Reshaping a minibinder against a Bacteroidota thioredoxin family protein

Target, a thioredoxin family protein from Bacteroidota: MHFKKNEVLIGILFVLFTLTLSAQEKTSDFDKIKAKAAAENKNILLIFQGSDWCAPCMKLEKEIWSSDEFKLYAADHWVVYKADFPRKKQNQPDSEQLTFNKHLAEKYNPKGFFPFVAMLDKNGKVLGETGYKKLSPGEYLEHLESISKK

Starting binder, 81 residues: EDIESVEELVEKIKEGAREFLEEGNSEEFFQFSSFDQFEDIKDALDYALDYVEFYMEDDDFGEDETKEDLKKYKKFLESLQ

The site is largely made of loops. On the target, Trp53, Ala55, Pro56 and Met58 form one nonpolar patch, Phe113, Phe114 and Tyr132 add aromatic surface, and Lys59, Arg87, Lys133 and Lys134 supply positive charge. The binder sets helix 2 against the target's Phe113 loop and helix 3 across target Ala55, Pro56 and Tyr132.

All structures and binding changes here come from a computational model, with nothing measured. Each trial starts from the parent, meaning the best design so far. Residues belong to the binder unless marked as the target's.

1. In the D36A+Y51D variant, predicted recognition of the target is far poorer, with no reliable binding pose. In the parent, Asp36 rests against target Phe113 and Tyr51 covers target Ala55 and Pro56. Shortening the first and putting a carboxylate on a nonpolar patch could each be costly.

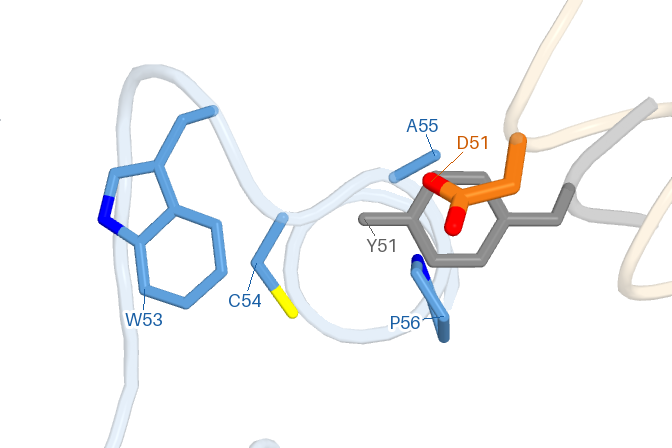
Y51D near target Trp53, Ala55 and Pro56, with the old side chain gray, the new one orange and target residues blue. In every panel, a dashed line is a polar contact in that particular model; a bond that most other predictions lack is treated as absent in the text.

2. Next is D43W. Predicted verdict: a large loss. Asp43 forms a salt bridge with target Lys133, and the variant has no convincing pose. Tryptophan removes the charge and adds considerable bulk, so this position may need a compact, well-placed acid.

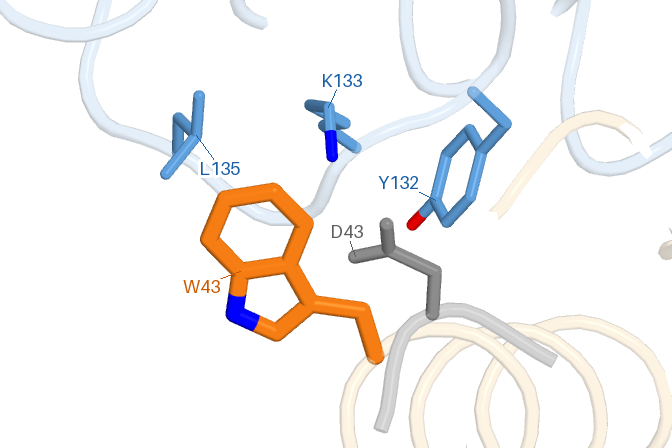
D43W laid onto the parent's pose, beside target Tyr132, Lys133 and Leu135.

3. Once D36Y+Q37K is in the sequence, affinity is expected to be much lower. Asp36 and Gln37 both lie against target Phe113. The variant cannot be placed with confidence, perhaps because the larger side chains crowd that ring, though their effects cannot be separated.

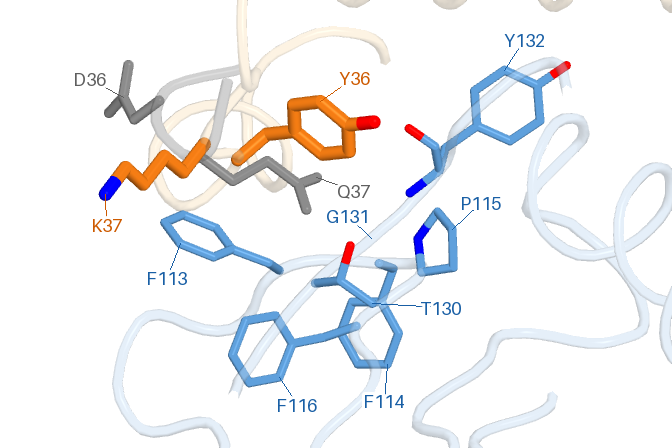
D36Y+Q37K laid onto the parent's pose, near target Phe113, Phe114 and Phe116.

4. Built from the parent, the Y47W+Y51K variant is modelled as much the weaker binder, and its pose is uncertain. Tyr47 nestles against target Pro56 and Tyr132 and hydrogen bonds to the backbone of target Phe114. Tryptophan probably cannot reproduce that geometry, while Lys51 brings charge to a nonpolar surface.

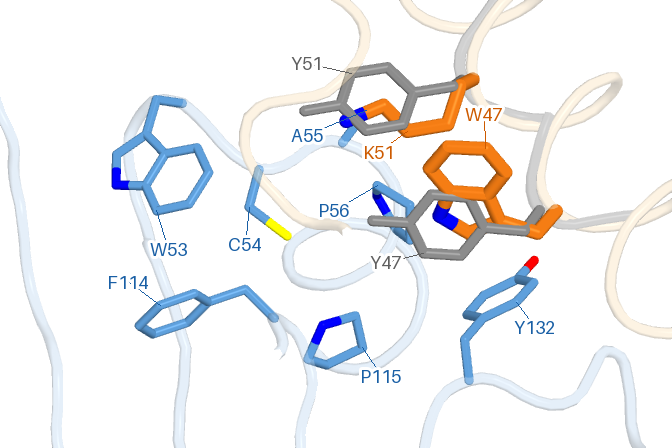
Y47W+Y51K laid onto the parent's pose, near target Ala55, Pro56, Phe114 and Tyr132.

5. For predicted binding, D50Y+Y51I is very harmful. Asp50 makes salt bridges with target Lys59 and Lys134 and a hydrogen bond with target Tyr132. No dependable complex emerges for the variant. Tyrosine may be too large at 50, and branched isoleucine may cover target Ala55 and Pro56 less well than Tyr51's flat ring.

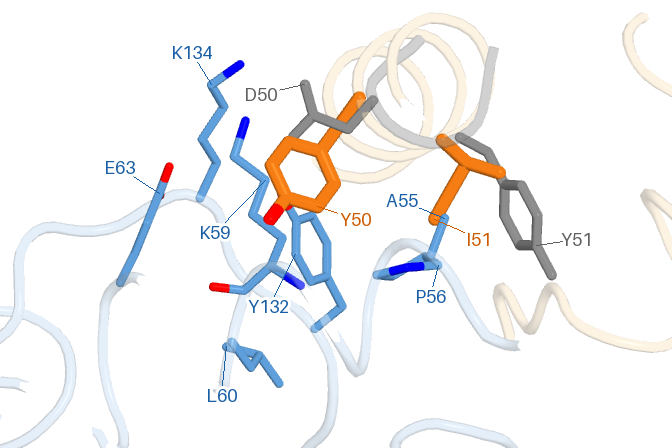
D50Y+Y51I laid onto the parent's pose, near target Pro56, Lys59, Tyr132 and Lys134.

6. In the D43F+Y51N variant, computed recognition is far poorer, with no settled pose. Phenylalanine cannot replace the salt bridge to target Lys133, and small, polar asparagine offers target Ala55 and Pro56 little surface. Either could account for the drop.

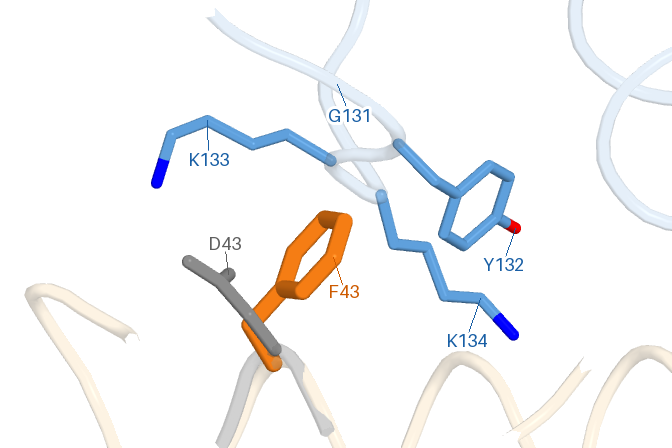
D43F laid onto the parent's pose, beside target Tyr132, Lys133 and Lys134.

7. Next is S34I+D50Y. Predicted verdict: a large loss, without a trustworthy pose. Ser34 hydrogen bonds to the backbone of target Phe114, a close approach that bulkier isoleucine, lacking a hydroxyl, may prevent. Tyr50 again puts a large ring by target Lys59 and Tyr132, so the cause stays open.

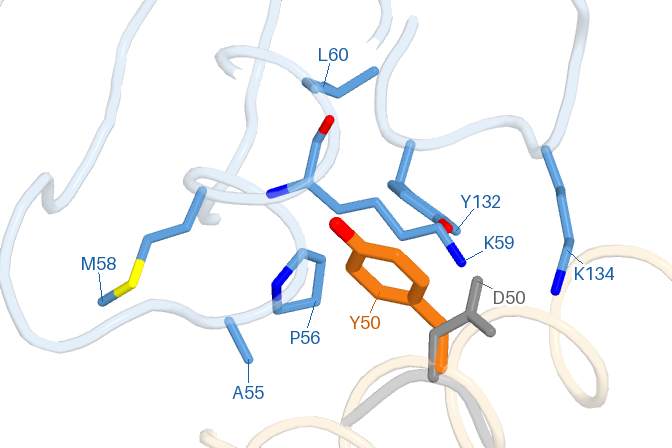
D50Y laid onto the parent's pose, near target Pro56, Lys59 and Tyr132.

8. Once D43E is in the sequence, expected affinity is much lower, and the binder has no clear placement. Glutamate keeps the charge that pairs with target Lys133 and adds just one methylene. Charge alone therefore seems insufficient, and side-chain length probably matters too.

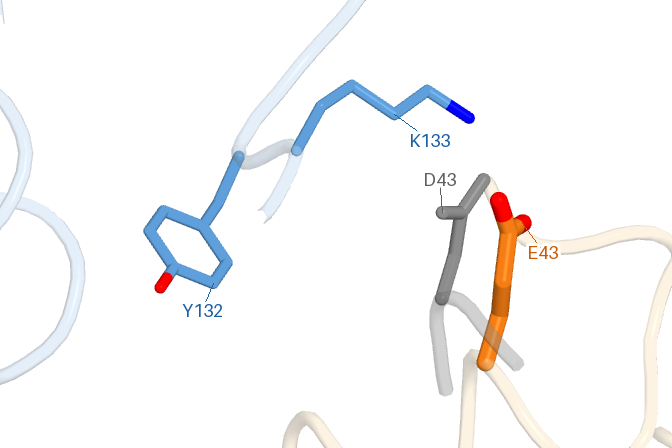
D43E beside target Tyr132 and Lys133.

9. The Q37N+F54N variant is predicted to be a far weaker binder than the parent. Gln37 contacts target Phe113, while Phe54 covers target Ala55 and Met58. Asparagine shortens the reach at 37 and removes a hydrophobic ring at 54. With no credible pose, neither can be singled out.

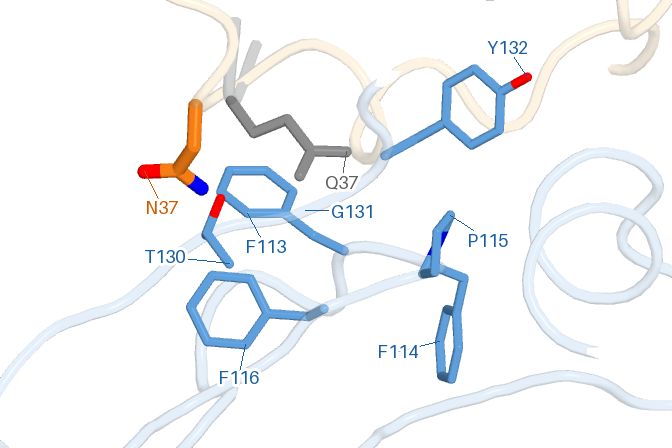
Q37N laid onto the parent's pose, near target Phe113, Phe116 and Thr130.

10. For modelled binding, Q31H is beneficial. Gln31, in a loop, touches target Trp53, and His31 keeps that contact while also reaching target Phe114. The flat imidazole plausibly suits these aromatic neighbours better than a flexible amide. Elsewhere, Asp50 gains packing against target Tyr132. This variant becomes the parent.

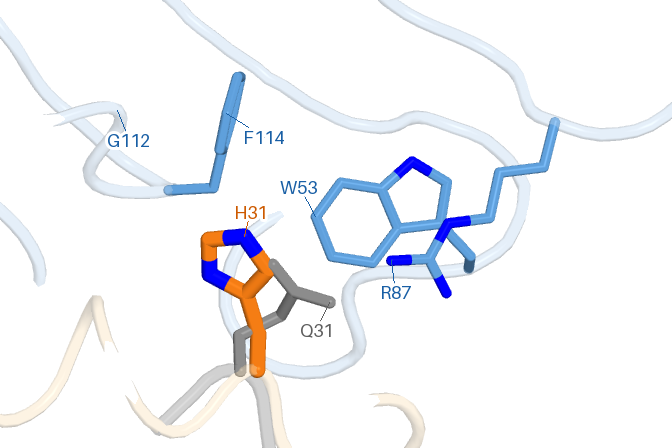
Q31H near target Trp53, Arg87 and Phe114.

11. In the S33R+D50V variant, predicted recognition is far better. Ser33 in helix 2 only grazes target Gly112 and Phe113, whereas Arg33 lies along both and hydrogen bonds to the backbone of target Lys111. Val50 gives up aspartate's salt bridges and hydrogen bond, but stays against target Lys59 and Tyr132 and adds target Ala55 and Pro56. Longer reach and better nonpolar coverage may both contribute, and both replacements carry forward.

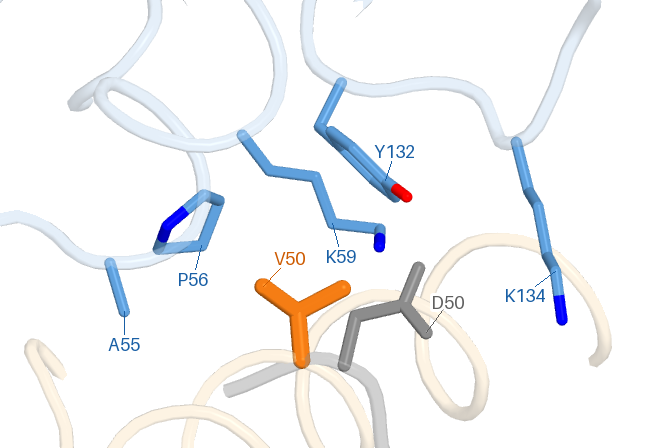
D50V among target Ala55, Pro56, Lys59, Tyr132 and Lys134.

12. Next is S5A. Computed verdict: a large loss. This loop position has no steady target contact before or after. Yet Arg33 and Ser34 lose their hydrogen bonds to the target backbone, Asp36 leaves target Phe113, and Phe29 meets target Trp53. The effect looks indirect, and the contacts do not reveal how it arises.

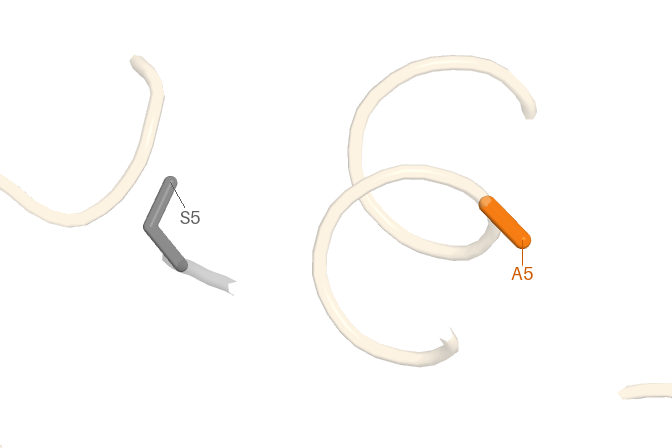
S5A, with the parent laid onto the new pose and no target residue close enough to draw.

13. With Q37N+D46V in the sequence, affinity is expected to be much lower, and no reliable pose appears. Asparagine may again fall short of target Phe113. Asp46 in helix 3 lies against target Lys134, so valine also removes a negative charge beside a positive one.

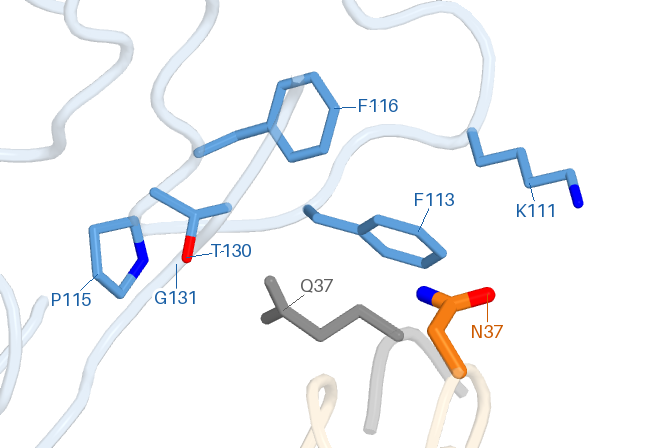
Q37N laid onto the parent's pose, near target Lys111, Phe113 and Phe116.

14. Built from the parent, V50L+Y51E is modelled as the weaker binder. Leu50 retains all of valine's target partners, but Glu51 hardly reaches target Ala55 and Pro56, which Tyr51 covers. That points toward the missing ring, although leucine is not tested alone.

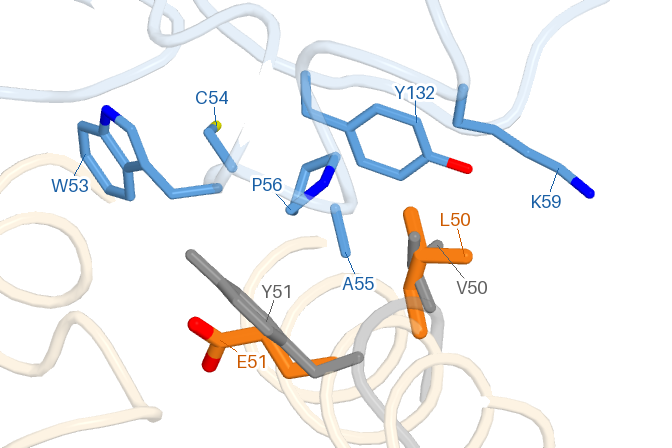
V50L+Y51E near target Ala55, Pro56, Lys59 and Tyr132.

15. For predicted binding, V50Q+Y51I is very harmful, leaving the pose unresolved. Both parent residues sit on target Ala55 and Pro56. Glutamine brings a polar amide and isoleucine removes the aromatic face, probably spoiling their joint coverage of the patch.

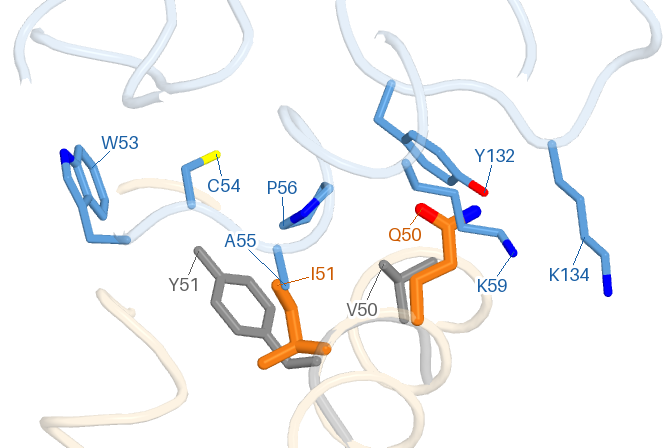
V50Q+Y51I laid onto the parent's pose, near target Ala55, Pro56 and Tyr132.

16. In the Q37L variant, computed recognition is far poorer. Leu37 keeps the contact with target Phe113 and even adds target Phe116, so the contacts do not explain the result. Together with the lysine and asparagine variants, it suggests that glutamine's particular length and polarity both matter.

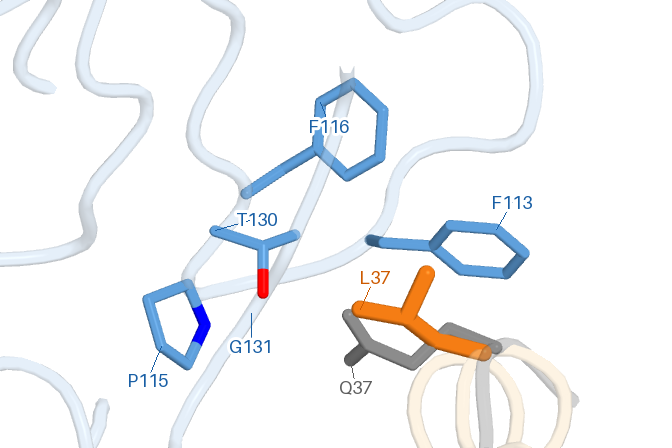
Q37L near target Phe113, Pro115 and Phe116.

17. Next is D46W+Y47V. Predicted verdict: a large loss, with a shifted pose. Trp46 leaves target Lys134 and merely brushes target Lys59. Val47 touches target Ala55 and Pro56 but lacks tyrosine's contact with target Tyr132 and its hydrogen bond to target Phe114. Arg33 also loses target Gly112, and Val50 loses target Tyr132. Tyr47 may help hold the binder in register, though Trp46 could also drive the shift.

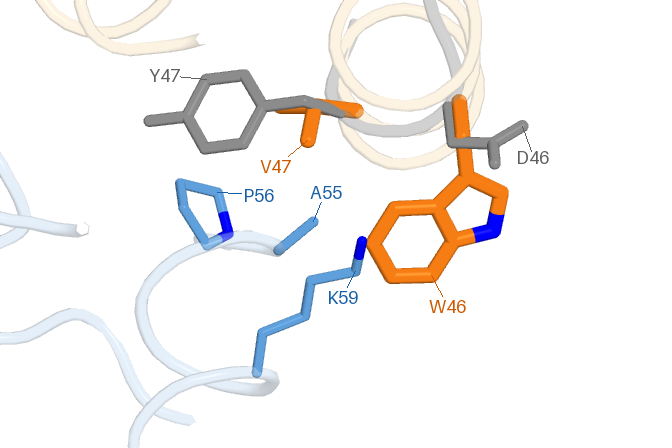
D46W+Y47V, with the parent laid onto the new pose, near target Ala55, Pro56 and Lys59.

18. Once F54Y+D59P is in the sequence, expected affinity is higher. Tyr54 covers target Ala55 and Met58 just as phenylalanine does, and binder position 59 has no steady target contact either way. The contacts leave the gain unexplained, though proline might stiffen its loop or the hydroxyl might suit a partly exposed ring. Both replacements join the parent.

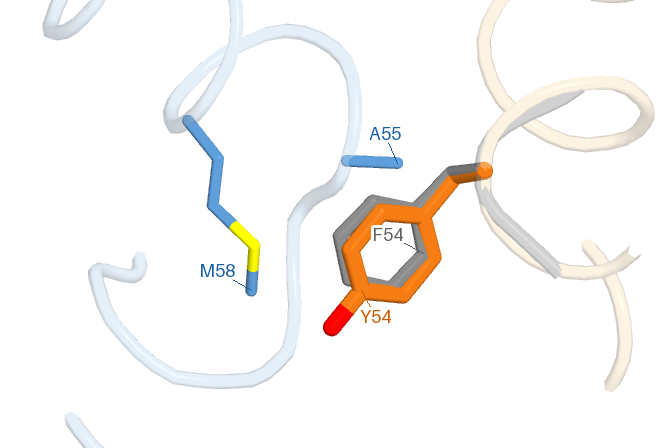
F54Y beside target Ala55 and Met58.

19. The D46N+Y73F variant is predicted to bind more weakly than the parent. Asn46 still lies against target Lys134 but lacks aspartate's charge, which may reduce the attraction. Position 73 in helix 4 has no lasting target contact with either residue, although an effect on the binder's fold remains possible.

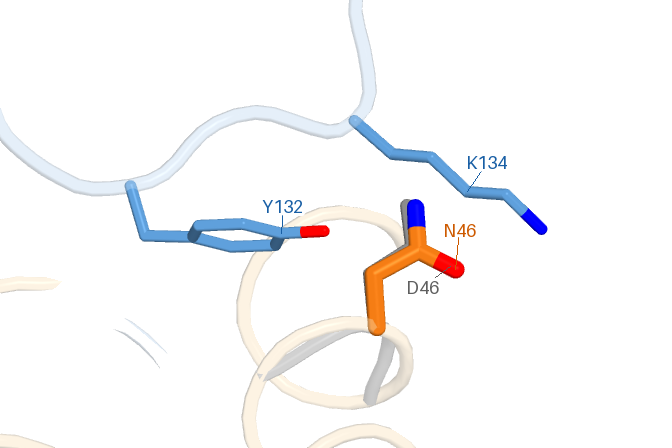
D46N beside target Tyr132 and Lys134.

The best design overall carries Q31H+S33R+D50V+F54Y+D59P. It is predicted to bind far better than the start, and its interface is modelled with confidence.

Final sequence: EDIESVEELVEKIKEGAREFLEEGNSEEFFHFRSFDQFEDIKDALDYALVYVEYYMEDPDFGEDETKEDLKKYKKFLESLQ

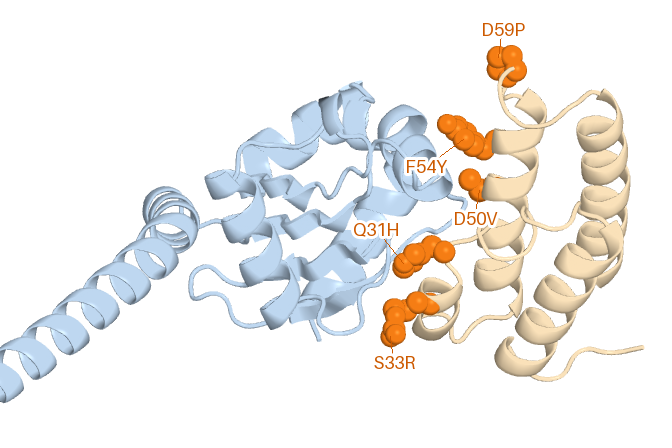
The final complex, with the target pale blue, the binder pale orange and side chains that differ from the start as orange spheres.

For this target, the predictions favor a helix 3 that covers the nonpolar surface at target Ala55, Pro56 and Met58. That means compact, hydrophobic Val50 and aromatic rings at 47, 51 and 54, with Tyr47 also hydrogen bonding to the backbone of target Phe114. Aspartate is favored at 43 and 46, facing target Lys133 and Lys134, whereas the salt bridges at 50 appear dispensable, at least alongside Arg33.

Around the target's Phe113 loop, the predictions favor long Arg33, small hydrogen-bonding Ser34, and polar Asp36 and Gln37, with His31 against target Trp53. They argue against enlarging Asp43, even to glutamate, making Gln37 hydrophobic, or assuming that a residue outside the interface, such as Ser5, is free to change. Tyrosine or glutamine at 50 and replacements of Tyr47 or Tyr51 also look worth avoiding, though that evidence comes entirely from paired replacements.